# Mutating a nanobody against a Prevotella HTH domain protein

The target is an HTH araC/xylS-type domain-containing protein from unclassified Prevotella.

Target sequence: MMTSTLQIQMDNARTFIHHNYQRMPSLHRLALLVGTNECTLKRCFKQSFGTTVFGYLFNLRMEMAVQLLCNTDEPVSTIGYHLGYEHQSHFCTAFKRKYGVSPSLFRDQQNKAVASA

Starting nanobody, numbered sequentially rather than by an antibody scheme: QVKLEESGGGSVQTGGSLRLTCAASGRTLRIFAMGWFRQAPGKEREFVSGIRLMTGYSGYADSVKGRFTISRDNAKNTVDLQMNSLKPEDTAIYYCAAARYVSGLEGEEGYAYWGQGTQVTVSS

The predicted pose of the binder on its target:
């Protein structure tokens, strides 16, 4: 059972992720910023939102990747860097894990879908 | 070209409820957020609520938090705003808006497509 204080702290952690997904602090630091400890953050965040902090961050970064791939001509490496990946290969691996195809193939497929529509 | 169509506006007494629906049609594959803004007579248009379509993350203006709930149906390309405990100060034209790119939900500048608006009137 979560108290209202814990609910507020978890909402603050989620909000922090949305504003800082490009350069996230450690879990320990995030826990301190929202007024709790790492153990509590891990458990209660998953209870509140159905995924871990890193799972939430992963999903948000992938959402932003799709937006950038669809709406800009930025190179795949530049997109990965903007989302906080140090190496293009790490971004591409993460993207393939989520979407089943590379970022560049995804962009080509989306451009074809728009042109055919 | 994305077309937005609002429905569900009308008149209600203080304390009442209304449900607004915004339907998106056209080239919706590149829409990543939808939201509601409102404009009362003589005032600037203000953010009410928004939702990120891929994740469902939603935000609310402080003045409506706890009373309004935004929801999405990606299969129908619709977003609903359930408005409960309505007050006379909620009287305004409510506009649906959609964004191709969203970094924050509240910024009017991020929204590229706008509906024509629907009137909500809350009487004493």
């Amino acid at each position: 059972m979560m108290t209202s204080t814990l609910q507020i702290q978890m909402d603050n952690a989620r909000t922090f992720i949305h504003h800082n997904y490009q350069r996230m602090p450690s879990l320990h630091r995030l826990a301190l910023l929202v007024g709790t400890n790492e153990c509590t953050l891990k458990r209660c965040f998953k209870q509140s939102f159905g995924t871990t902090v890193f799972g939430y961050l992963f999903n948000l970064r992938m959402e932003m990747a799709v937006q950038l791939l669809c709406n800009t001509d930025e190179p795949v490496s530049t997109i990965g860097y903007h989302l906080g990946y140090e190496h293009q290969s790490h971004f591409c691996t993460a993207f393939k894990r989520k979407y089943g195809v590379s970022p560049s193939l995804f962009r080509d497929q989306q451009n074809k879908a728009v042109a055919s529509a | 070209q994305v077309k937005l169509e609002e429905s569900g506006g009308g008149s209600v007494q203080t304390g009442g409820s209304l449900r607004l629906t915004c339907a998106a049609s056209g080239r919706t594959l590149r829409i990543f957020a939808m939201g509601w803004f409102r404009q009362a007579p003589g005032k600037e248009r203000e953010f009410v609520s928004g939702i990120r379509l891929m994740t469902g993350y939603s935000g609310y203006a402080d003045s409506v938090k706890g009373r309004f709930t935004i929801s999405r149906d990606n299969a129908k390309n619709t977003v609903d705003l359930q408005m409960n405990s309505l007050k006379p100060e909620d009287t305004a034209i409510y506009y649906c808006a959609a964004a191709r790119y969203v970094s924050g939900l509240e910024g009017e500048e991020g929204y590229a497509y706008w509906g024509q608006g629907t009137q909500v009137t809350v009487s004493s």

All structures and binding outcomes here are computer predictions, not measurements.

## Step 1: Val102→Phe

Val102→Phe, in the nanobody's CDR3, is predicted to impair binding. Val102 makes a backbone hydrogen bond to target Gln67, whereas the variant has no reliable placement on the target. Phenylalanine has the same backbone groups to offer, so the likely trouble is its ring, which may be too bulky for the loop to sit close enough. The starting design remains the current lead.

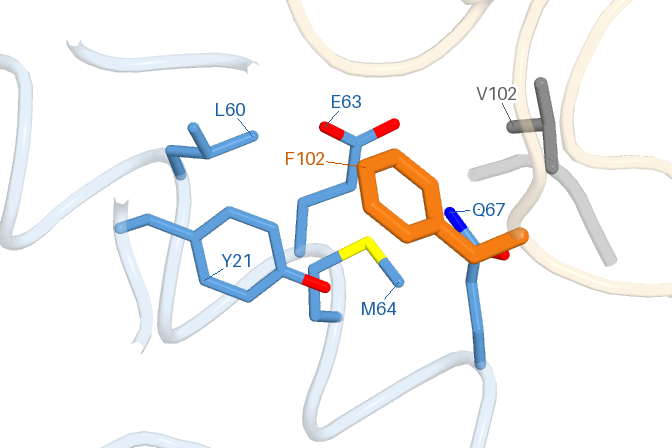
Val102→Phe overlaid on the earlier pose, with the old side chain gray, the new one orange, and target Tyr21, Leu60, Glu63, Met64 and Gln67 blue. Only one of the repeated predictions is pictured each time, with dashes for its possible hydrogen bonds; the discussion ignores those that don't recur across predictions.

## Step 2: Leu29→Met and Arg52→Asp

With Leu29→Met in CDR1 and Arg52→Asp in CDR2, computed binding goes down. Leu29 only grazes target Ala113, but Arg52 lies against target His18 and forms a salt bridge with Glu63. The variant cannot be docked with confidence. An aspartate would turn that attraction into a meeting of two negative charges, which makes it the natural suspect, although the two mutations are not tested separately. Neither is kept.

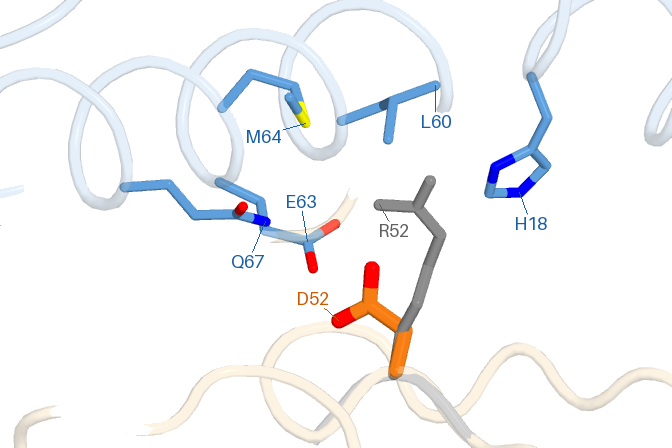
Arg52→Asp overlaid on the earlier pose, near target His18, Leu60, Glu63, Met64 and Gln67.

## Step 3: Ala99→Lys

The modelled interaction gets weaker with Ala99→Lys in CDR3. Ala99 has no consistent contact with the target and the variant's position is uncertain, so the contacts do not explain this result. Possibly a long, charged side chain disturbs the shape of the loop just before the residues that do touch the target. Alanine stays.

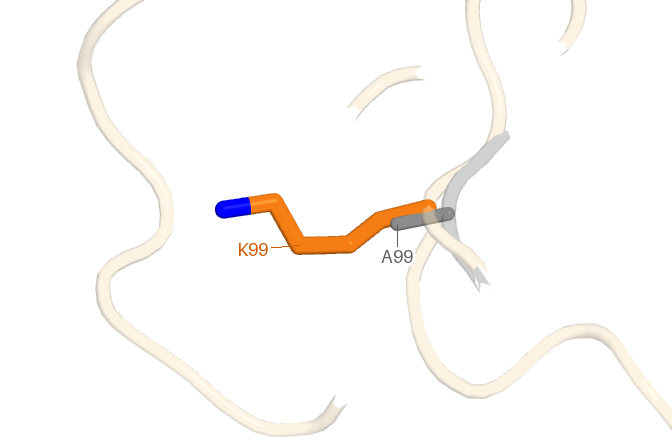
Ala99→Lys overlaid on the earlier pose, with no target residue close enough to draw.

## Step 4: Leu29→Arg

Leu29→Arg lowers computed binding and is dropped. This CDR1 leucine merely brushes target Ala113, yet the arginine variant finds no convincing binding mode. So slight a contact hardly accounts for the loss. The leucine may help organize its own loop, or another positive charge may be unwelcome between the nanobody's Arg27 and Arg30.

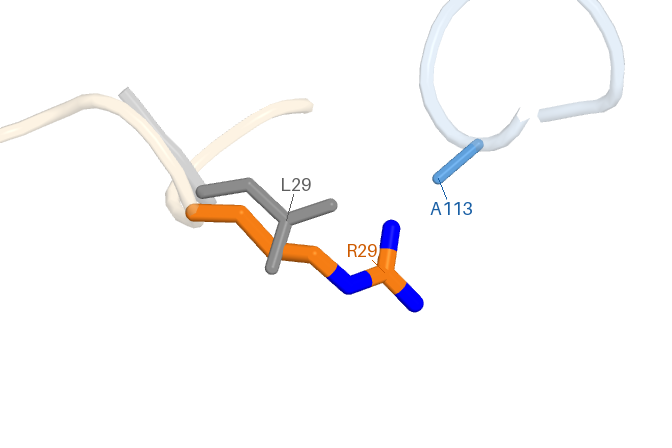
Leu29→Arg overlaid on the earlier pose, beside target Ala113.

## Step 5: Arg27→Glu

Reversing a CDR1 charge with Arg27→Glu is predicted to impair binding. In the current lead, Arg27 hydrogen-bonds to the backbone of Val114 and Ala117 at the target's C-terminal end. Arginine is a good donor to backbone carbonyls, and a charged glutamate cannot donate to them. That is a plausible cause, though the variant's pose is too uncertain to check. Arg27 is retained.

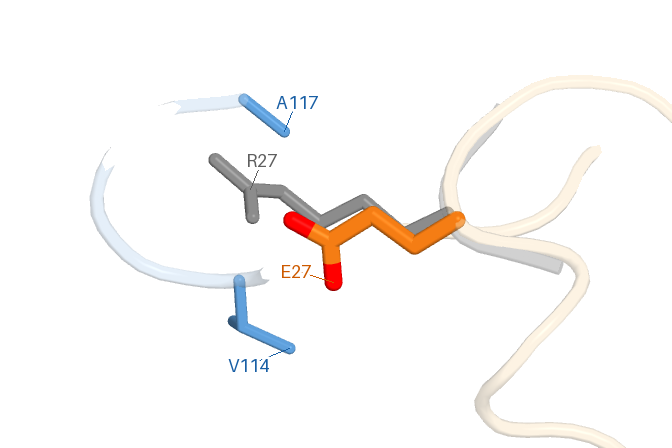
Arg27→Glu overlaid on the earlier pose, with target Val114 and Ala117.

## Step 6: Tyr57→Arg and Tyr101→Asp

Together, Tyr57→Arg in CDR2 and Tyr101→Asp in CDR3 weaken the modelled interaction. Tyr57 rests on target Arg14 and His18, while Tyr101 covers target Met64, Gln67 and Leu68. No dependable complex emerges once both rings give way to charges. The arginine could be repelled by Arg14, and the aspartate would be costly to bury on a largely nonpolar patch. Either or both may be responsible, and the pair is discarded.

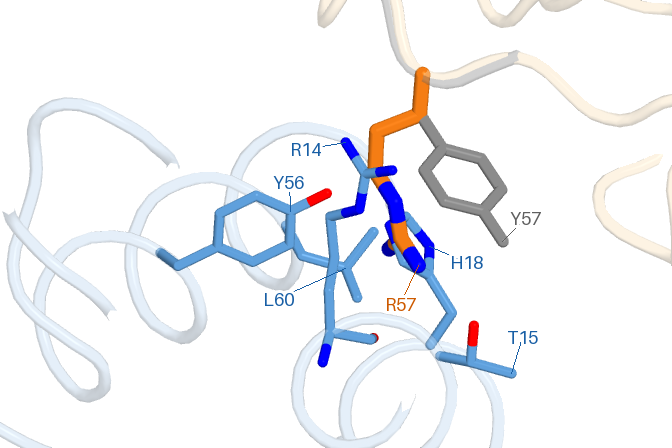
Tyr57→Arg overlaid on the earlier pose, near target Arg14, Thr15, His18, Tyr56 and Leu60.

## Step 7: Phe32→Met

Computed binding falls with Phe32→Met in CDR1. The phenylalanine sits against Val66, Gln67 and Cys70 on a target helix, and without it the nanobody is no longer placed reliably. Methionine is also hydrophobic, so this surface seems to want more than grease, perhaps the breadth and rigidity of a ring. The current lead is still the starting design.

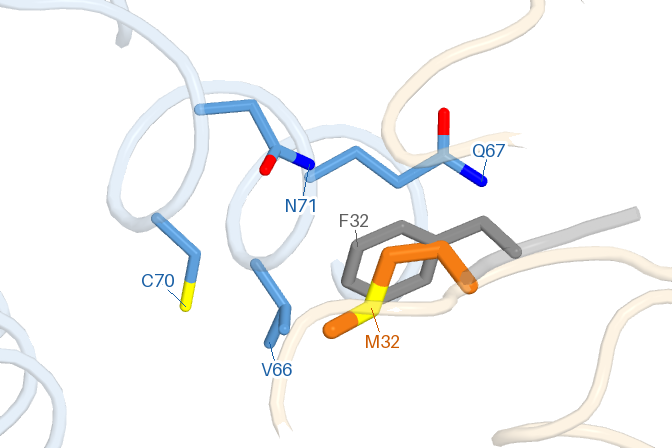
Phe32→Met with target Val66, Gln67, Cys70 and Asn71.

## Step 8: Thr55→Ser

Thr55→Ser in CDR2 is predicted to improve binding greatly. Threonine hardly reaches target Glu63, whereas serine forms a hydrogen bond with it. Other contacts appear too: the nanobody's Arg52 now packs against Glu63, and its Arg30 adds both packing and a backbone hydrogen bond with target Asn71.

Serine keeps the hydroxyl and loses a methyl group, which probably gives it more freedom to turn toward the carboxylate. The gains in CDR1 suggest that the wider interface also settles a little differently. This variant becomes the current lead.

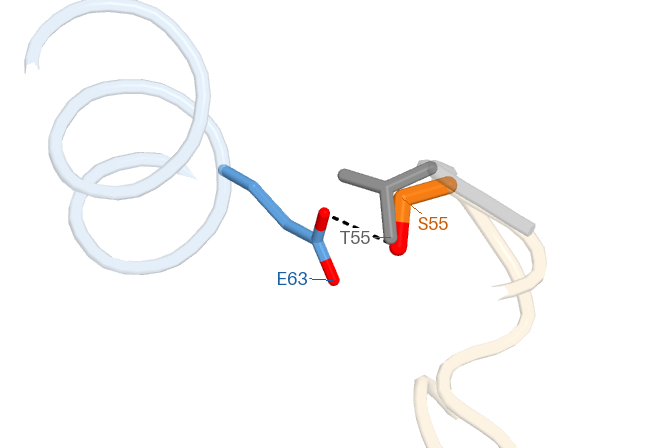
Thr55→Ser beside target Glu63.

## Step 9: Tyr101→Ile

On that background, Tyr101→Ile makes the modelled interaction stronger. Where tyrosine lies across target Met64, Gln67 and Leu68, isoleucine touches Leu68 and Asn71, further along the helix. The nanobody's Ser103 gains hydrogen bonds with target His18 and packing with Met64. In exchange, its Arg30 stops packing against target Cys70 and Asn71, and its Arg52 against Glu63.

A smaller aliphatic side chain may let CDR3 reseat, with Ser103 reaching surface that the ring used to cover. Ile101 joins Ser55 in the current lead.

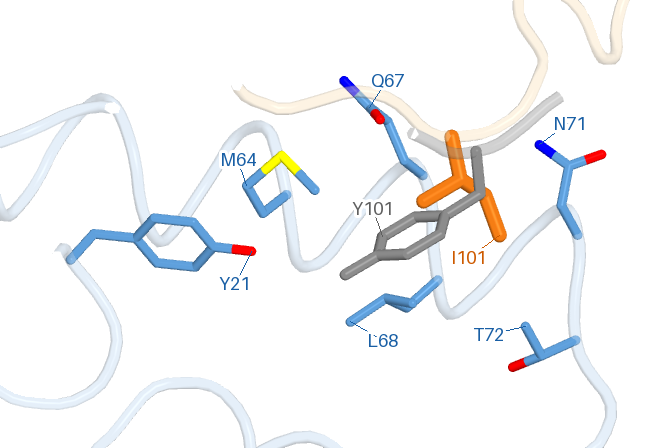
Tyr101→Ile among target Tyr21, Met64, Gln67, Leu68, Asn71 and Thr72.

## Step 10: Ile101→Asn

Ile101→Asn sends computed binding sharply down. The isoleucine leans on target Leu68 and Asn71, while the asparagine variant has no well-defined pose. These side chains are not far apart in size, which points to polarity: an amide gives up its bonds to water on burial, and Leu68's side chain offers none in return. The current lead keeps isoleucine.

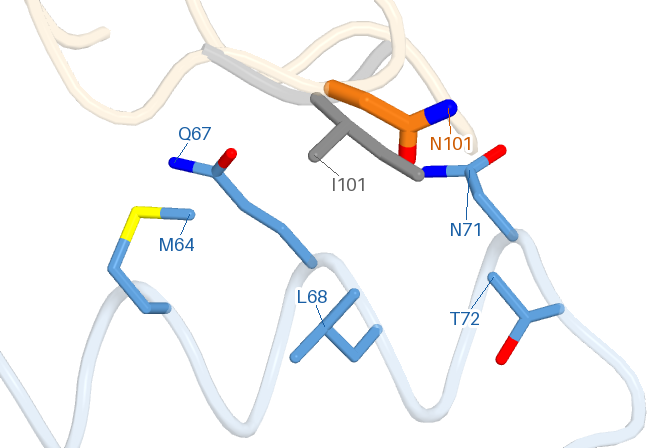
Ile101→Asn overlaid on the earlier pose, near target Met64, Gln67, Leu68, Asn71 and Thr72.

## Step 11: Ile101→Leu and Ser103→Tyr

Computed binding goes up when Ile101→Leu and Ser103→Tyr are combined in CDR3. Leucine keeps the contacts with target Leu68 and Asn71 and adds Gln67 and Thr72. Tyr103 still touches target Met64 but gives up serine's hydrogen bonds with His18 and its contact with Tyr21. In CDR1, Arg30 recovers its packing against target Cys70 and Asn71.

Leucine branches further from the backbone than isoleucine and may fit the helix surface better, enough to outweigh the lost hydrogen bonds. The gain cannot be assigned to either mutation alone, however, and both pass into the current lead.

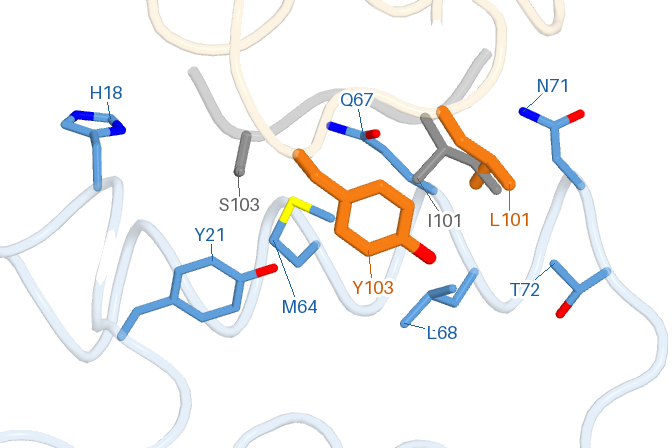
Ile101→Leu and Ser103→Tyr with target His18, Tyr21, Met64, Gln67, Leu68, Asn71 and Thr72.

## Step 12: Arg100→His and Leu101→Phe

The CDR3 pair Arg100→His and Leu101→Phe is predicted to impair binding severely. Histidine preserves arginine's hydrogen bonds and packing with target Asn71. Phenylalanine keeps target Gln67 and Leu68 but trades Asn71 and Thr72 for Met64, much as the original tyrosine lies. The nanobody's Tyr103 picks up contacts with target Tyr21 and Gln22.

Elsewhere, the Arg52 salt bridge to target Glu63 disappears, as do the backbone hydrogen bonds from Arg30 to target Asn71 and from Val102 to target Gln67. The ring may be levering the nanobody out of register, though the histidine could contribute as well. Both are set aside.

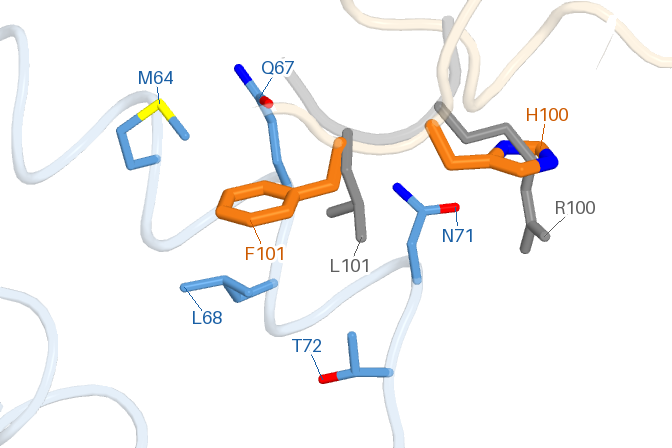
Arg100→His and Leu101→Phe against target Met64, Gln67, Leu68, Asn71 and Thr72.

## Step 13: Tyr57→Ile

With Tyr57→Ile, the modelled interaction becomes much weaker. Isoleucine touches target Tyr56 in place of the tyrosine's partners, Arg14 and His18, and the nanobody's Leu101 loses target Thr72. There are new contacts, from Leu29 to target Ala113, from Met54 to target Tyr99, and a hydrogen bond from Arg52 to target His18, but they apparently do not compensate. A flat ring probably suits the planar arginine and histidine side chains better than a short, branched group does. Tyr57 stays.

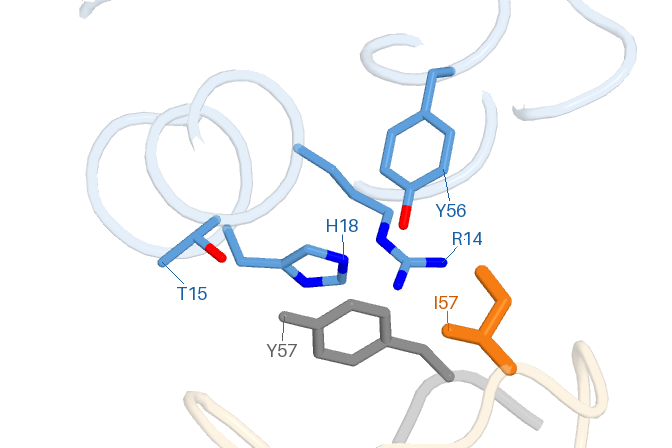
Tyr57→Ile with target Arg14, Thr15, His18 and Tyr56.

## Step 14: Ser55→Asp and Arg100→Phe

Ser55→Asp with Arg100→Phe produces a large drop in computed binding. In the current lead, Ser55 now only skims target Glu63, while Arg100 packs against target Asn71 and hydrogen-bonds to it through both backbone and side chain. The variant yields no trustworthy complex. Aspartate would put a negative charge beside Glu63, and a phenyl ring cannot replace arginine's side-chain hydrogen bond. Either could explain the result, and neither is carried forward.

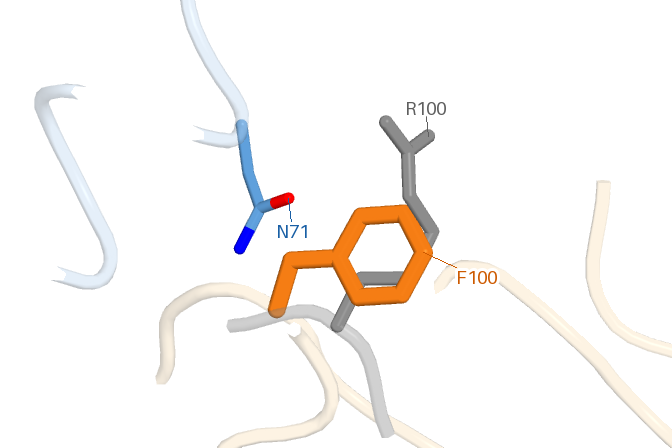
Arg100→Phe beside target Asn71.

## Step 15: Leu101→Tyr

Restoring the original residue with Leu101→Tyr is predicted to impair binding markedly. The ring returns to target Met64, Gln67 and Leu68 and abandons leucine's contacts with Asn71 and Thr72. This single mutation shows that leucine is favored over tyrosine with Tyr103 present. Both aromatics tried here lean toward Met64, which suggests that a compact side chain nestling at the Asn71 end of the helix is the better fit. Leucine is retained.

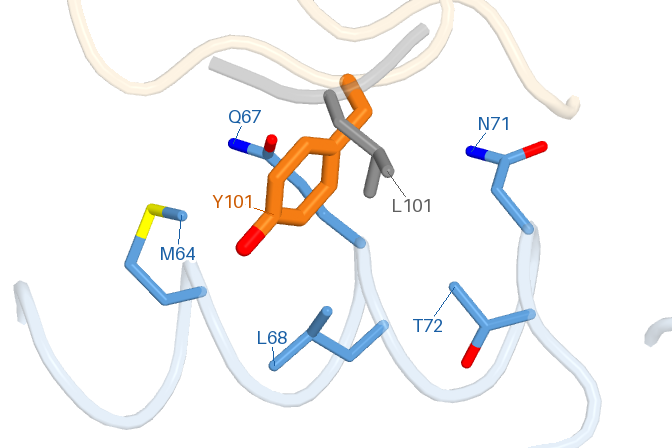
Leu101→Tyr against target Met64, Gln67, Leu68, Asn71 and Thr72.

## Step 16: Met54→His

Met54→His in CDR2 weakens the modelled interaction considerably. Methionine lies against target Glu63 and Val66, whereas histidine makes no lasting contact, and the nanobody's Phe32 also loses touch with target Cys70. A flexible, nonpolar chain can presumably mould itself to Val66 and the carbon stem of Glu63 in a way that a rigid, polar ring cannot. The mutation is rejected.

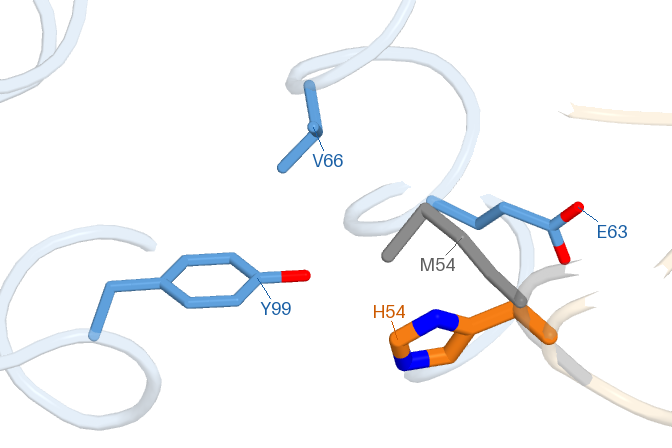
Met54→His with target Glu63, Val66 and Tyr99.

## Step 17: Tyr57→Thr

Computed binding falls steeply with Tyr57→Thr. The current lead has its tyrosine on target Arg14 and His18, while the variant cannot be positioned with any certainty. Threonine has a hydroxyl but neither the reach nor the flat face of tyrosine. Taken with the isoleucine result, this suggests that the ring is what matters. The current lead is unchanged.

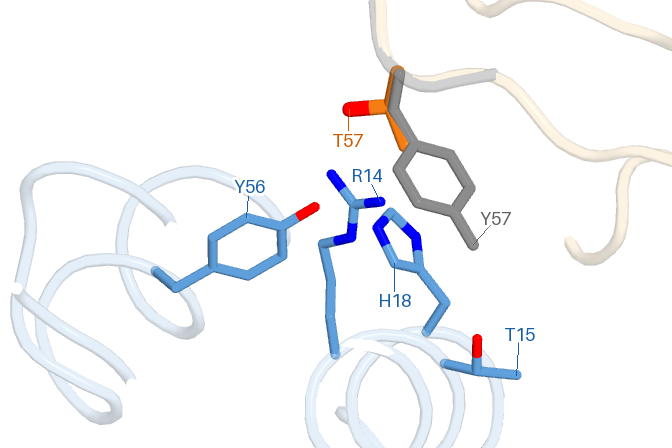
Tyr57→Thr overlaid on the earlier pose, near target Arg14, Thr15, His18 and Tyr56.

## Step 18: Arg30→Gly and Phe32→Thr

Combining Arg30→Gly and Phe32→Thr in CDR1 leaves the modelled interaction far weaker. Arg30 packs against target Cys70, Asn71 and Val114, and hydrogen-bonds with Asn71, Asn111 and the backbone of Cys70. Phe32 covers target Val66, Gln67 and Cys70. The variant has no credible pose, probably because so much contact surface is removed at once, and glycine may loosen the loop too. Each mutation's share is unknown, and neither is kept.

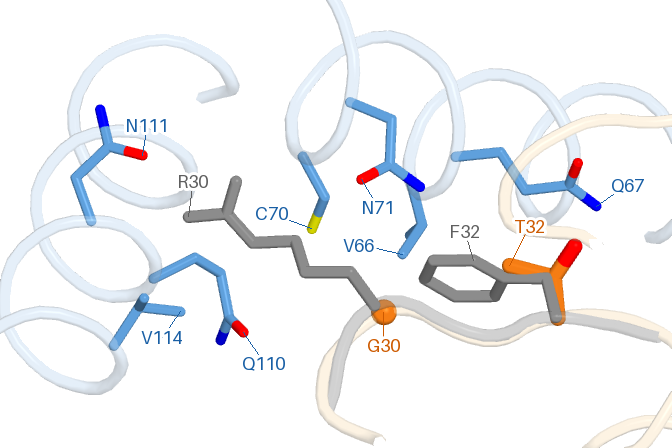
Arg30→Gly and Phe32→Thr overlaid on the earlier pose, near target Val66, Gln67, Cys70, Asn71, Asn111 and Val114.

## The resulting design

The best design is the current lead from step 11, which carries Thr55→Ser, Tyr101→Leu and Ser103→Tyr. It is predicted to bind far better than the starting nanobody, and its interface is modelled with confidence.

Final sequence: QVKLEESGGGSVQTGGSLRLTCAASGRTLRIFAMGWFRQAPGKEREFVSGIRLMSGYSGYADSVKGRFTISRDNAKNTVDLQMNSLKPEDTAIYYCAAARLVYGLEGEEGYAYWGQGTQVTVSS

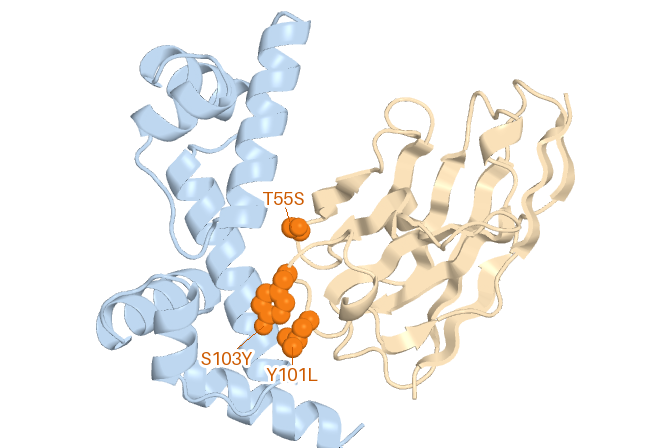
The whole final complex, with the target pale blue, the nanobody pale orange, and the side chains that differ from the start as orange spheres.

## What this target wants from a binder

The predictions favor a nanobody that brings all three CDRs onto the target's largely helical stretch from Glu63 to Thr72. Nonpolar packing comes from an aromatic ring at binder position 32, a flexible methionine at 54 and a medium-sized aliphatic residue at 101. Leucine or isoleucine at 101 is preferred to tyrosine, and asparagine fares poorly. Beside this stretch, binder Tyr57 covers target Arg14 and His18, where short, branched replacements are strongly disfavored.

Polar contacts surround that packing. Binder Arg52 pairs with target Glu63, Arg30 links target Cys70 and Asn71 to Asn111 and Val114, Arg100 holds target Asn71, and the Val102 backbone bonds to target Gln67. Serine is much preferred to threonine at binder position 55, even though its hydrogen bond to Glu63 does not persist. Binder Tyr103 rests on target Met64, but its own contribution is not isolated.

The predictions argue against bulk at binder position 102, glutamate at 27, and new positive charges at 29 or 99, where the contacts give little warning. Acidic residues facing target Glu63 also look unfavorable, although that evidence comes only from paired mutations. Overall, computed binding favors keeping the established anchors and refining the size and branching of the side chains around them.